Changing a nanobody against a Clp protease subunit

The target is the proteolytic subunit of an ATP-dependent Clp protease from the Parcubacteria group: MNSYIVFTAGVDKITAAKLRAAVTDAFNSGVKEITIFISSNGGDVFEGLGIAAFIRALEVPVVTHNIGQIDSVANVIFAAGKERLASPNSSFLFHGVVMNFEKVSLLESQLEEQLTNVKRLKESMATNYSSYTGVPVRVVNDLMAKGGGGFLSAKEALVLKIIDSIEDPIIPTGVNVISIGNS

The starting binder is a nanobody: QVQLVESGGGLVQAGGSLRLSCAASGRTFGIGIMAWFRQAPGKEREFVAAVKRNGATDYADSVKGRFTISRDNAKNTVFLQMNSLKPEDTAVYYCAASELYVLQRSGSYYDYWGQGTQVTVSS

Co-folded model of the target and the binder:
């Protein structure tokens, strides 16, 4: 018995709750494996890290499969899979942590505090990604440090051992499928 | 529905080799793992080897280094090359398949089974 989840959404409180519920429902149904097809621009770092940790805590194996582009914290969700696949034309995008400011004046000490916070979040994402995939943290940091983002094709991800195989997605007939889109 | 048909069994002297084949037919596009199990008379069925779609493998300790599992995804066929055969390898060998992707050693994870093929290793 297999369960399939299609996650084609950004990561926010609503979509994270839906993904967590779908994974929980699949786990509680007694399936022997869960497959999550992912295409996501990322989003909320805390929500993404929490989902990744939840996936890693399950004794039921979770297969994550990039079917489009996986960006930002969505890379950590993807990395949490016990096995990791990518479609041939899929890609991975890494970049540094982005912090948005809207028309505020900041003291020098507030700017330094924000930089410290960004660095801590980046370290957390890189450490978790490295721990889950086995990719050396220095390689992850290099991908995240590029100014225009670190882009990886499916083939490049395979060479780096981020993924186990390049495969088209497969969803058999007669299985349970849950689709999660943007809120 | 997936149907599995084994072939290649037979009688061989100790130290010899055999190659088992298992052809899958039916709705085969979703098969993630294929495996070989064996059952000697009066014993429980035991895991021998498994292979994923991407070719990654797992082996029981008792056969590691002597047996090689491989698969041809285009033909939906799995093979077991058995070298340096011993009398204790005598068993009915069963092909199994699952739509699961992650390699599994327990037979409870496999939904499809062949009829089995006899391998007899004489001393």
């Amino acid at each position: 018995m297999n369960s399939y989840i299609v996650f084609t959404a950004g990561v926010d409180k609503i979509t994270a709750a839906k993904l967590r519920a779908a994974v929980t429902d699949a786990f509680n149904s007694g399936v022997k494996e869960i497959t999550i097809f992912i295409s996501s621009n990322g989003g909320d770092v805390f929500e993404g890290l929490g989902i990744a940790a939840f996936i890693r805590a399950l004794e039921v194996p979770v297969v994550t499969h990039n079917i489009g582009q996986i960006d930002s914290v969505a890379n950590v969700i993807f990395a949490a899979g016990k096995e990791r696949l990518a479609s041939p034309n899929s890609s991975f995008l890494f970049h540094g942590v982005v912090m948005n400011f809207e028309k505020v004046s900041l003291l020098e000490s507030q700017l330094e505090e924000q930089l410290t916070n960004v660095k801590r979040l980046k370290e957390s994402m890189a450490t978790n990604y490295s721990s889950y995939t086995g990719v050396p943290v220095r390689v992850v940091n290099d991908l995240m440090a590029k100014g225009g983002g670190g882009f990886l094709s499916a083939k490049e991800a395979l060479v780096l051992k981020i993924i186990d195989s390049i495969e088209d997605p497969i969803i058999p007939t007669g299985v349970n499928v849950i689709s999660i889109g943007n809120s | 529905q997936v149907q599995l048909v084994e072939s290649g069994g037979g009688l061989v002297q100790a130290g010899g080799s055999l190659r088992l084949s298992c052809a899958a037919s039916g709705r085969t596009f979703g098969i993630g793992i294929m495996a070989w199990f064996r059952q000697a008379p009066g014993k429980e069925r035991e895991f021998v080897a498994a292979v994923k779609r991407n070719g990654a493998t797992d082996y029981a300790d008792s056969v590691k280094g002597r047996f090689t599992i491989s698969r041809d995804n285009a033909k939906n066929t799995v093979f077991l090359q058995m070298n340096s055969l011993k009398p204790e390898d005598t068993a009915v060998y069963y092909c199994a398949a699952s739509e699961l992707y992650v390699l599994q050693r327990s037979g409870s994870y496999y939904d499809y089974w062949g009829q089995g093929t006899q391998v007899t290793v004489s001393s």

The site spans target strands and loops, mixing charged residues (Lys32, Glu33, Glu83, Glu167) with hydrophobic ones (Val63, Leu85, Ile170, Pro172). All three binder CDR loops reach it. Numbering is sequential along each chain, with no antibody scheme. Every structure and outcome here is a computer prediction, not a measurement.

Each variant changes the baseline, the best design so far. Changed residues are always the binder's, and the partners they touch are the target's.

In CDR3, Tyr101 packs against target Val63, Glu83 and Leu85 and hydrogen-bonds to Glu33 and Glu167, while Tyr109 rests on Lys32. Will Tyr101Ser with Tyr109Trp let the binder engage more strongly? No, far less strongly, the model predicts. No reliable pose emerges. Serine probably cannot fill the ring's space, though tryptophan may share the blame.

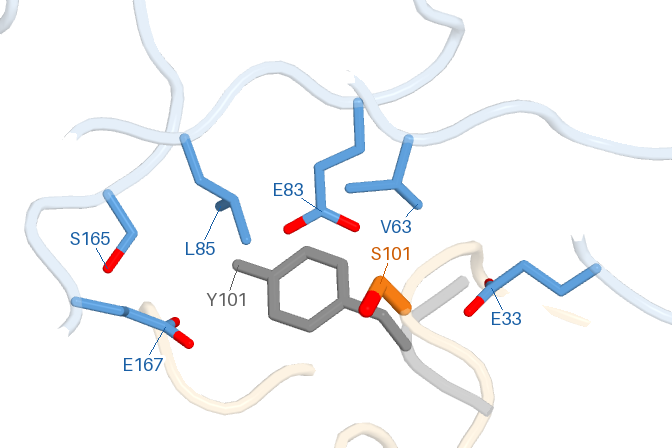
Tyr101Ser near target Glu33, Val63, Glu83 and Leu85, with the old side chain gray, the new one orange and target residues blue. These views use one predicted model apiece and draw its polar contacts as dashes; some don't hold up in repeat predictions, and the text doesn't count them.

Phe29 in CDR1 lies against target Ile170 and Pro172, and Leu100 in CDR3 against Lys32 and Glu33. Does predicted binding get worse or better with Phe29Ile and Leu100Asn? Most likely neither, so the baseline stays. Ile29 only grazes Ile170, while Asn100 keeps Glu33 and hydrogen-bonds to Asn2, perhaps offsetting lost packing.

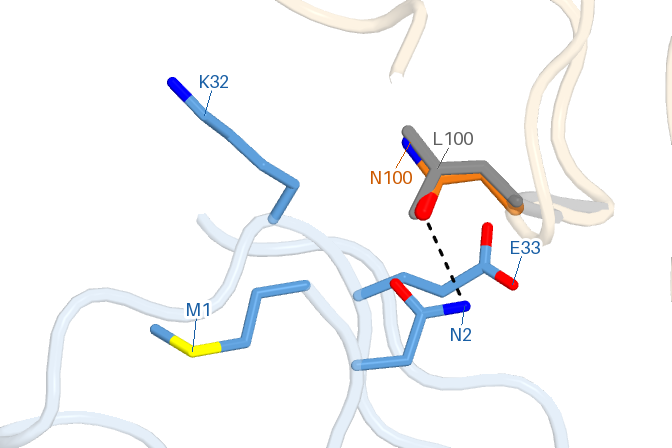
Leu100Asn near target Asn2, Lys32 and Glu33.

Arg53 in CDR2 forms a salt bridge with target Glu167, and Leu100 still touches Lys32 and Glu33. Do Arg53Leu and Leu100Gly weaken or strengthen the grip? They weaken it in the prediction. Both new residues make only faint contact, and binder Tyr101 leaves Val63. New bonds elsewhere to target Lys32 and Glu33 apparently cannot compensate.

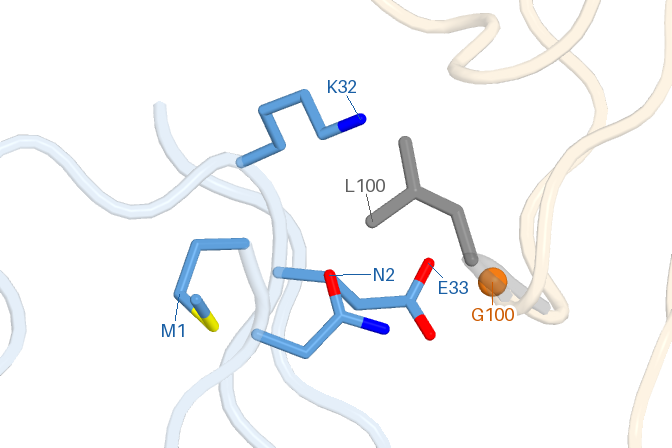
Leu100Gly near target Asn2, Lys32 and Glu33.

Lys52, also in CDR2, pairs with target Glu83. Does binding survive Lys52Tyr intact? No, it is predicted to weaken sharply, leaving no dependable pose. A bulky neutral ring is probably a poor substitute for a flexible positive charge beside this acid.

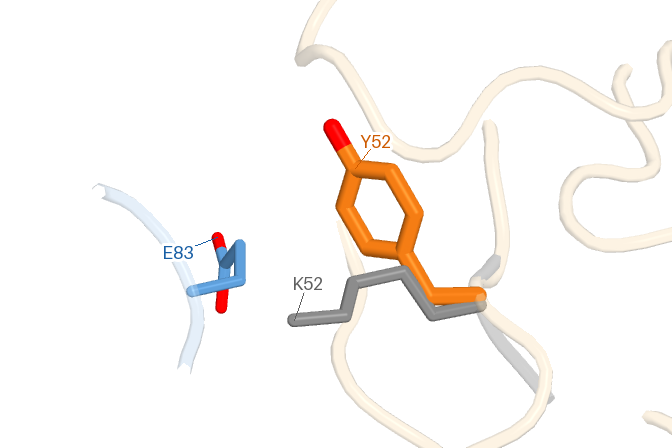
Lys52Tyr near target Glu83, with the designs superimposed.

Next to Tyr101 and its patch around target Val63, Val102 touches Pro61, Lys82 and Glu83. Both bond to Glu33 through the backbone. Do Tyr101Leu and Val102Asn disrupt association? Yes, severely, according to the model, which cannot place the binder with confidence. Losing a ring and adding polarity may both spoil the packing.

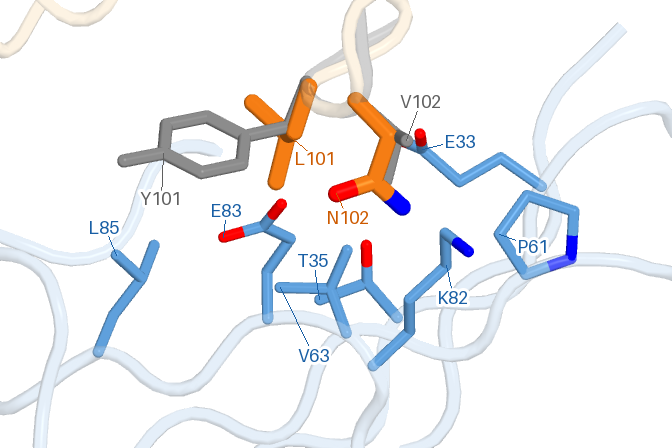
Tyr101Leu and Val102Asn near target Glu33, Pro61, Val63 and Glu83, with the designs superimposed.

Gly30 in CDR1 just brushes target Ile170, and Tyr109 leans on Lys32. Do Gly30Phe and Tyr109Val improve binding? No, predicted binding is much worse, with no trustworthy pose. Crowding at the former glycine or lost packing on Lys32 could be responsible.

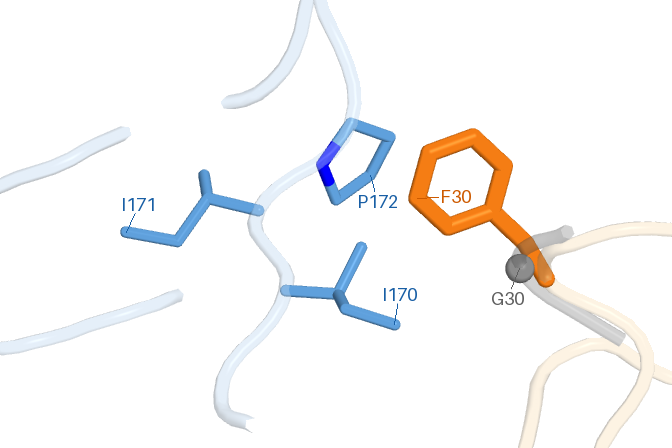
Gly30Phe near target Ile170, Ile171 and Pro172.

Asn54 in CDR2 sits against target Ser165. Will Asn54Phe make the binder engage more strongly? No, it is expected to engage far less strongly, and no convincing pose is found. A large greasy ring probably suits this polar stretch badly.

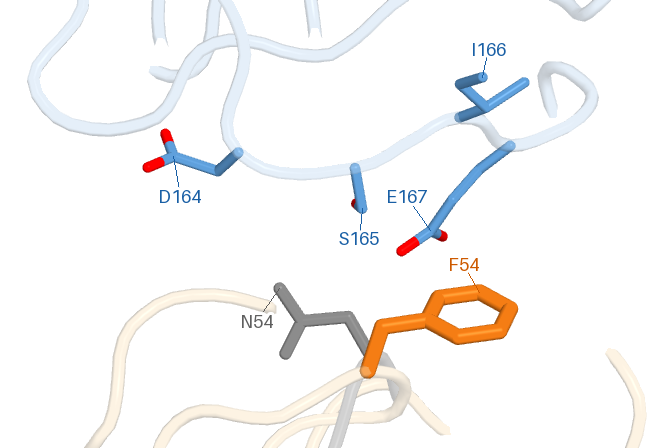
Asn54Phe near target Asp164, Ser165 and Glu167.

Gly32 in CDR1 has no stable partner, and Ser108 in CDR3 makes a backbone hydrogen bond with target Lys32. Is binding worse or better with Gly32Met and Ser108Glu? Better, the model suggests, and this variant becomes the baseline. Met32 packs on Ile170, while Glu108 keeps the backbone bond and adds a salt bridge to Lys32. Both make chemical sense, but we cannot divide the credit.

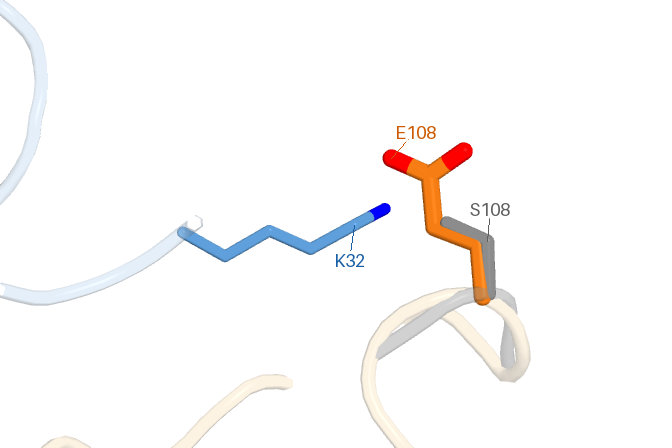
Ser108Glu near target Lys32.

Gln104 in CDR3 hardly reaches target Pro61. Does Gln104Arg weaken or strengthen the grip? It greatly strengthens the predicted grip, and we carry it forward. Arg104 forms a salt bridge with Glu33, a likely source of the gain. The pose also shifts: binder Lys52 trades Glu83 for Glu167, Met32 gains Pro172, and Phe29 moves from Ile170 to Gly174.

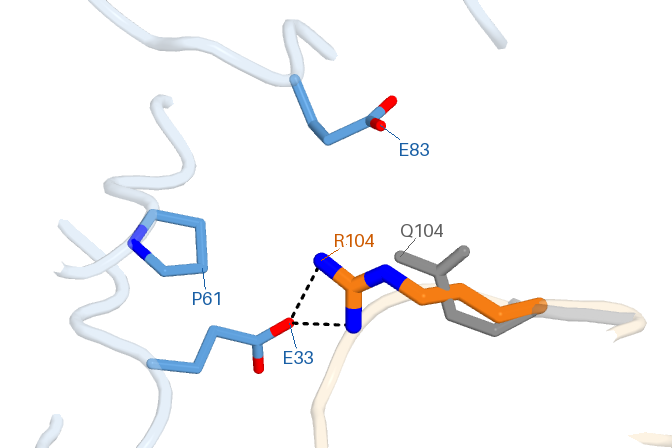
Gln104Arg near target Glu33, Pro61 and Glu83, with the designs superimposed.

Ile33 in CDR1 has no steady target contact, and Val102 now packs on target Val63 and Glu83. Does binding survive Ile33Thr and Val102Leu intact? No, it weakens in the model. Thr33 still has no partner and Leu102 adds Glu33 and Pro61, but the binder shifts and its Met32 loses Ile170 and Pro172. That loss may outweigh the local gain.

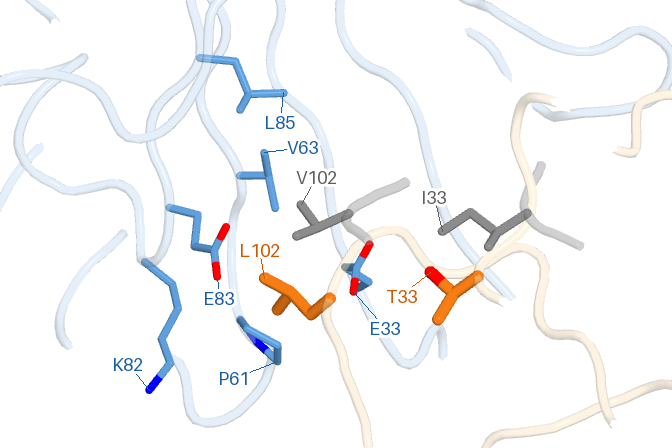
Val102Leu, made with Ile33Thr, near target Glu33, Pro61, Val63 and Glu83.

Tyr101 now nestles among target Tyr4, Thr35, Phe37, Val63, His65 and Ile170, hydrogen-bonding to His65 and Glu33, while Phe29 touches Gly174. Do Phe29Val and Tyr101Leu disrupt association? Yes, badly, the prediction says. The binder adopts a different pose, with Val29 out of steady contact and Leu101 keeping only Val63 and the backbone bond to Glu33. Leucine seems too small for this pocket.

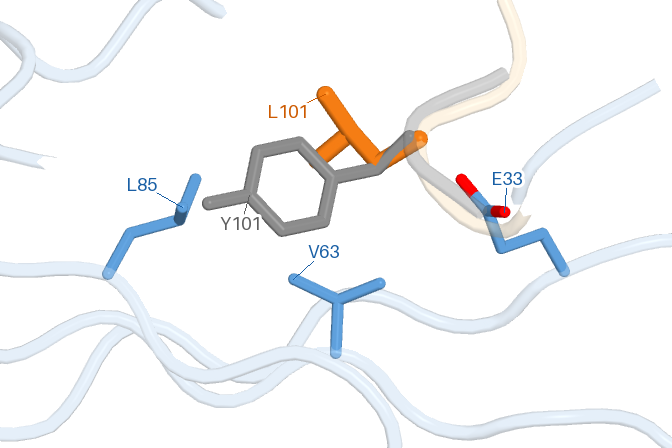
Tyr101Leu near target Glu33, Val63 and Leu85, with the designs superimposed.

Again take Phe29, on target Gly174, and Val102, on Val63 and Glu83. Do Phe29Pro and Val102Ile improve binding? No, they make predicted binding worse. Pro29 skims Ile170 and Ile102 adds Glu33, Pro61 and Lys82. However, the pose moves, separating binder Met32 from Pro172 and Arg53 from Ile170, which may explain the decline.

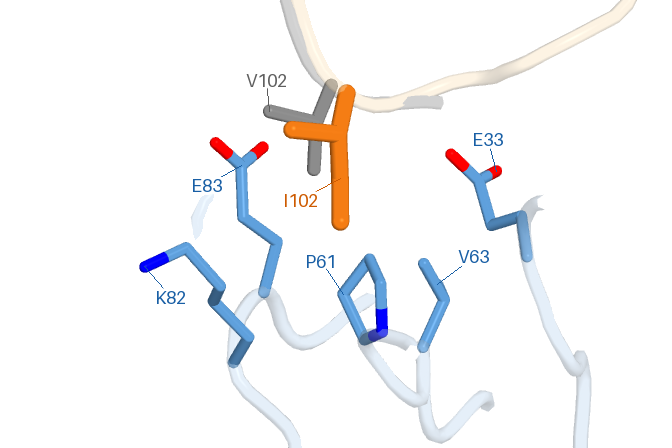
Val102Ile near target Glu33, Pro61, Val63 and Glu83, with the designs superimposed.

Ala56 in CDR2 rests on target Glu167, and Tyr101 occupies its pocket by His65. Will Ala56Ile with Tyr101Phe give stronger engagement? No, far weaker engagement is predicted. In a shifted pose, Ile56 has no stable partner, and Phe101 packs only on Val63 and Leu85, retaining its backbone bond to Glu33. The missing hydroxyl may have anchored the ring at His65, though Ile56 clouds that inference.

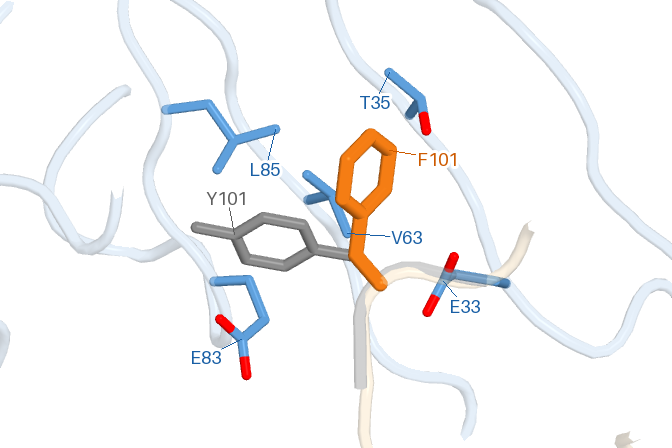
Tyr101Phe near target Glu33, Thr35, Val63 and Leu85, with the designs superimposed.

Return to Val102, against target Val63 and Glu83. Does binding get worse or better with Val102Tyr alone? Much worse, by the model's estimate. Tyr102 bonds to Glu33 through its backbone and lies on Pro61, Lys82 and Glu83, away from Val63. Binder Arg53 loses Ile170 and Pro172, and Asn54 its bond to Glu167, so this placement of the ring may unseat CDR2.

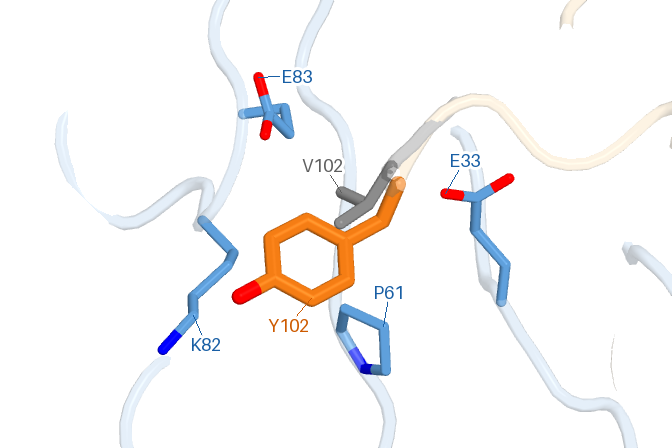
Val102Tyr near target Glu33, Pro61, Lys82 and Glu83, with the designs superimposed.

Now combine Val102Tyr, at that same spot by target Val63 and Glu83, with Phe29Thr, replacing the ring on Gly174. Is the grip weakened or strengthened? Strengthened, the model predicts, and both changes enter the baseline. Thr29 lightly touches Pro172 and Thr173. Tyr102 now packs on Val63, Glu83, Leu85 and Asp164, hydrogen-bonding to Asp164 and Glu33, and binder Arg104 gains Glu83. Only Thr29 separates this variant from the previous one, so it appears to let the tyrosine settle differently, though the contacts do not show how.

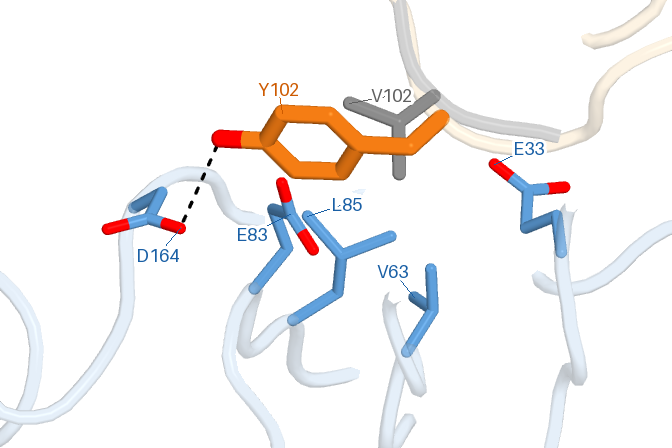
Val102Tyr near target Glu33, Val63, Glu83, Leu85 and Asp164.

Arg53 now packs on target Ile170 and Pro172, and Arg104 bridges Glu33 and Glu83. Does binding survive Arg53Leu and Arg104Lys intact? Yes, it is predicted to be about the same, and the baseline stands. Leu53 keeps both contacts, suggesting that this position now supplies packing more than charge. Lys104 holds only Glu83, while binder Gly30 gains a backbone bond to Thr173.

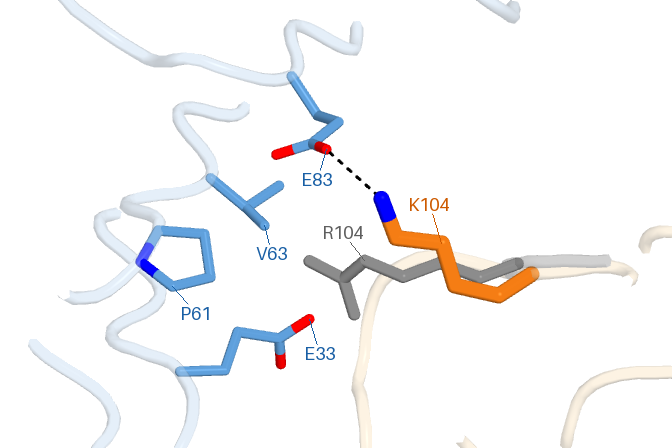
Arg104Lys near target Glu33 and Glu83.

Take Arg53 again, on target Ile170 and Pro172, along with Leu100, on Glu33. Do Arg53Trp and Leu100Ile disrupt association? Yes, modelled association suffers. Ile100 keeps Glu33, but Trp53 holds only Ile170, and binder Tyr101 loses Val63 and Tyr102 its bond to Asp164. Either new shape may nudge the tyrosines out of place.

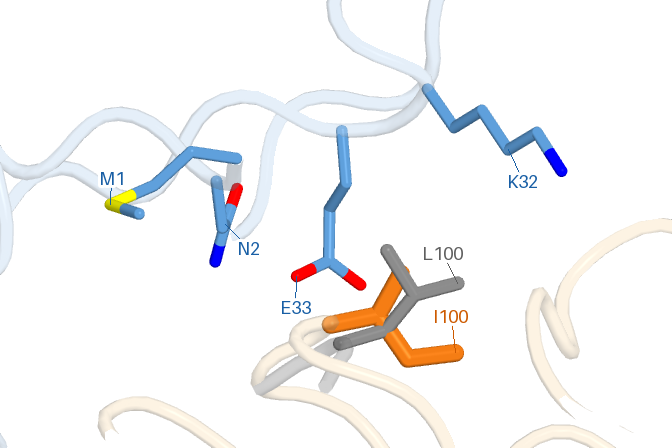
Leu100Ile near target Asn2, Lys32 and Glu33.

Met32 covers target Ile170 and Pro172, and Ala56 touches Glu167. Do Met32Lys and Ala56Gly improve binding? No, they make predicted binding far worse. Neither new residue keeps a steady contact, and the pose shifts. A charge probably suits that hydrophobic patch poorly, and glycine removes the methyl group beside Glu167.

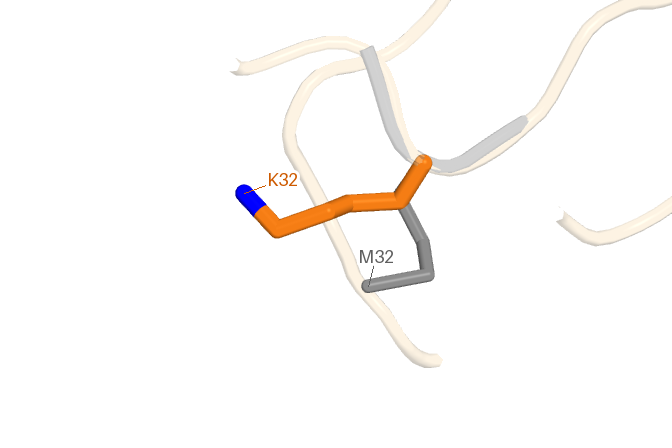
Met32Lys with the designs superimposed and no target residue close enough to draw.

The best design carries Phe29Thr, Gly32Met, Val102Tyr, Gln104Arg and Ser108Glu. It has a confidently modelled interface and is predicted to bind far better than the start: QVQLVESGGGLVQAGGSLRLSCAASGRTTGIMIMAWFRQAPGKEREFVAAVKRNGATDYADSVKGRFTISRDNAKNTVFLQMNSLKPEDTAVYYCAASELYYLRRSGEYYDYWGQGTQVTVSS

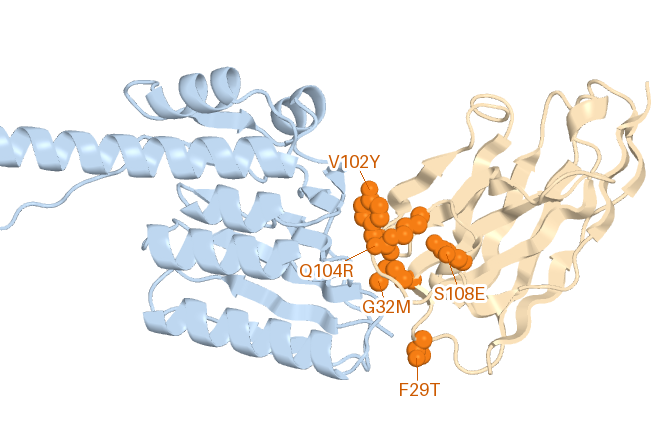
The final complex, with the target pale blue, the binder pale orange and the changed side chains as orange spheres.

So what does this target want? The predictions favor tyrosine at binder position 101, filling the pocket around target Phe37, Val63 and His65. Every variant replacing it fares far worse, although each carries a second change. A second tyrosine at 102 reaches target Asp164, but helps only alongside binder Thr29. Target Ile170 and Pro172 call for nonpolar packing, supplied by binder Met32 and by arginine or leucine at 53.

Around that core, the predictions favor matched charges: binder Arg104, or perhaps lysine, toward target Glu33 and Glu83, and binder Lys52 toward Glu167. An acid suits target Lys32, though binder Asp111, not Glu108, makes that salt bridge in the final model. Avoid aromatic rings at binder positions 52 and 54, and be wary of charge at 32 or departures from alanine at 56. Extra contacts at one position are a poor bargain when they pull the rest of the binder off its site.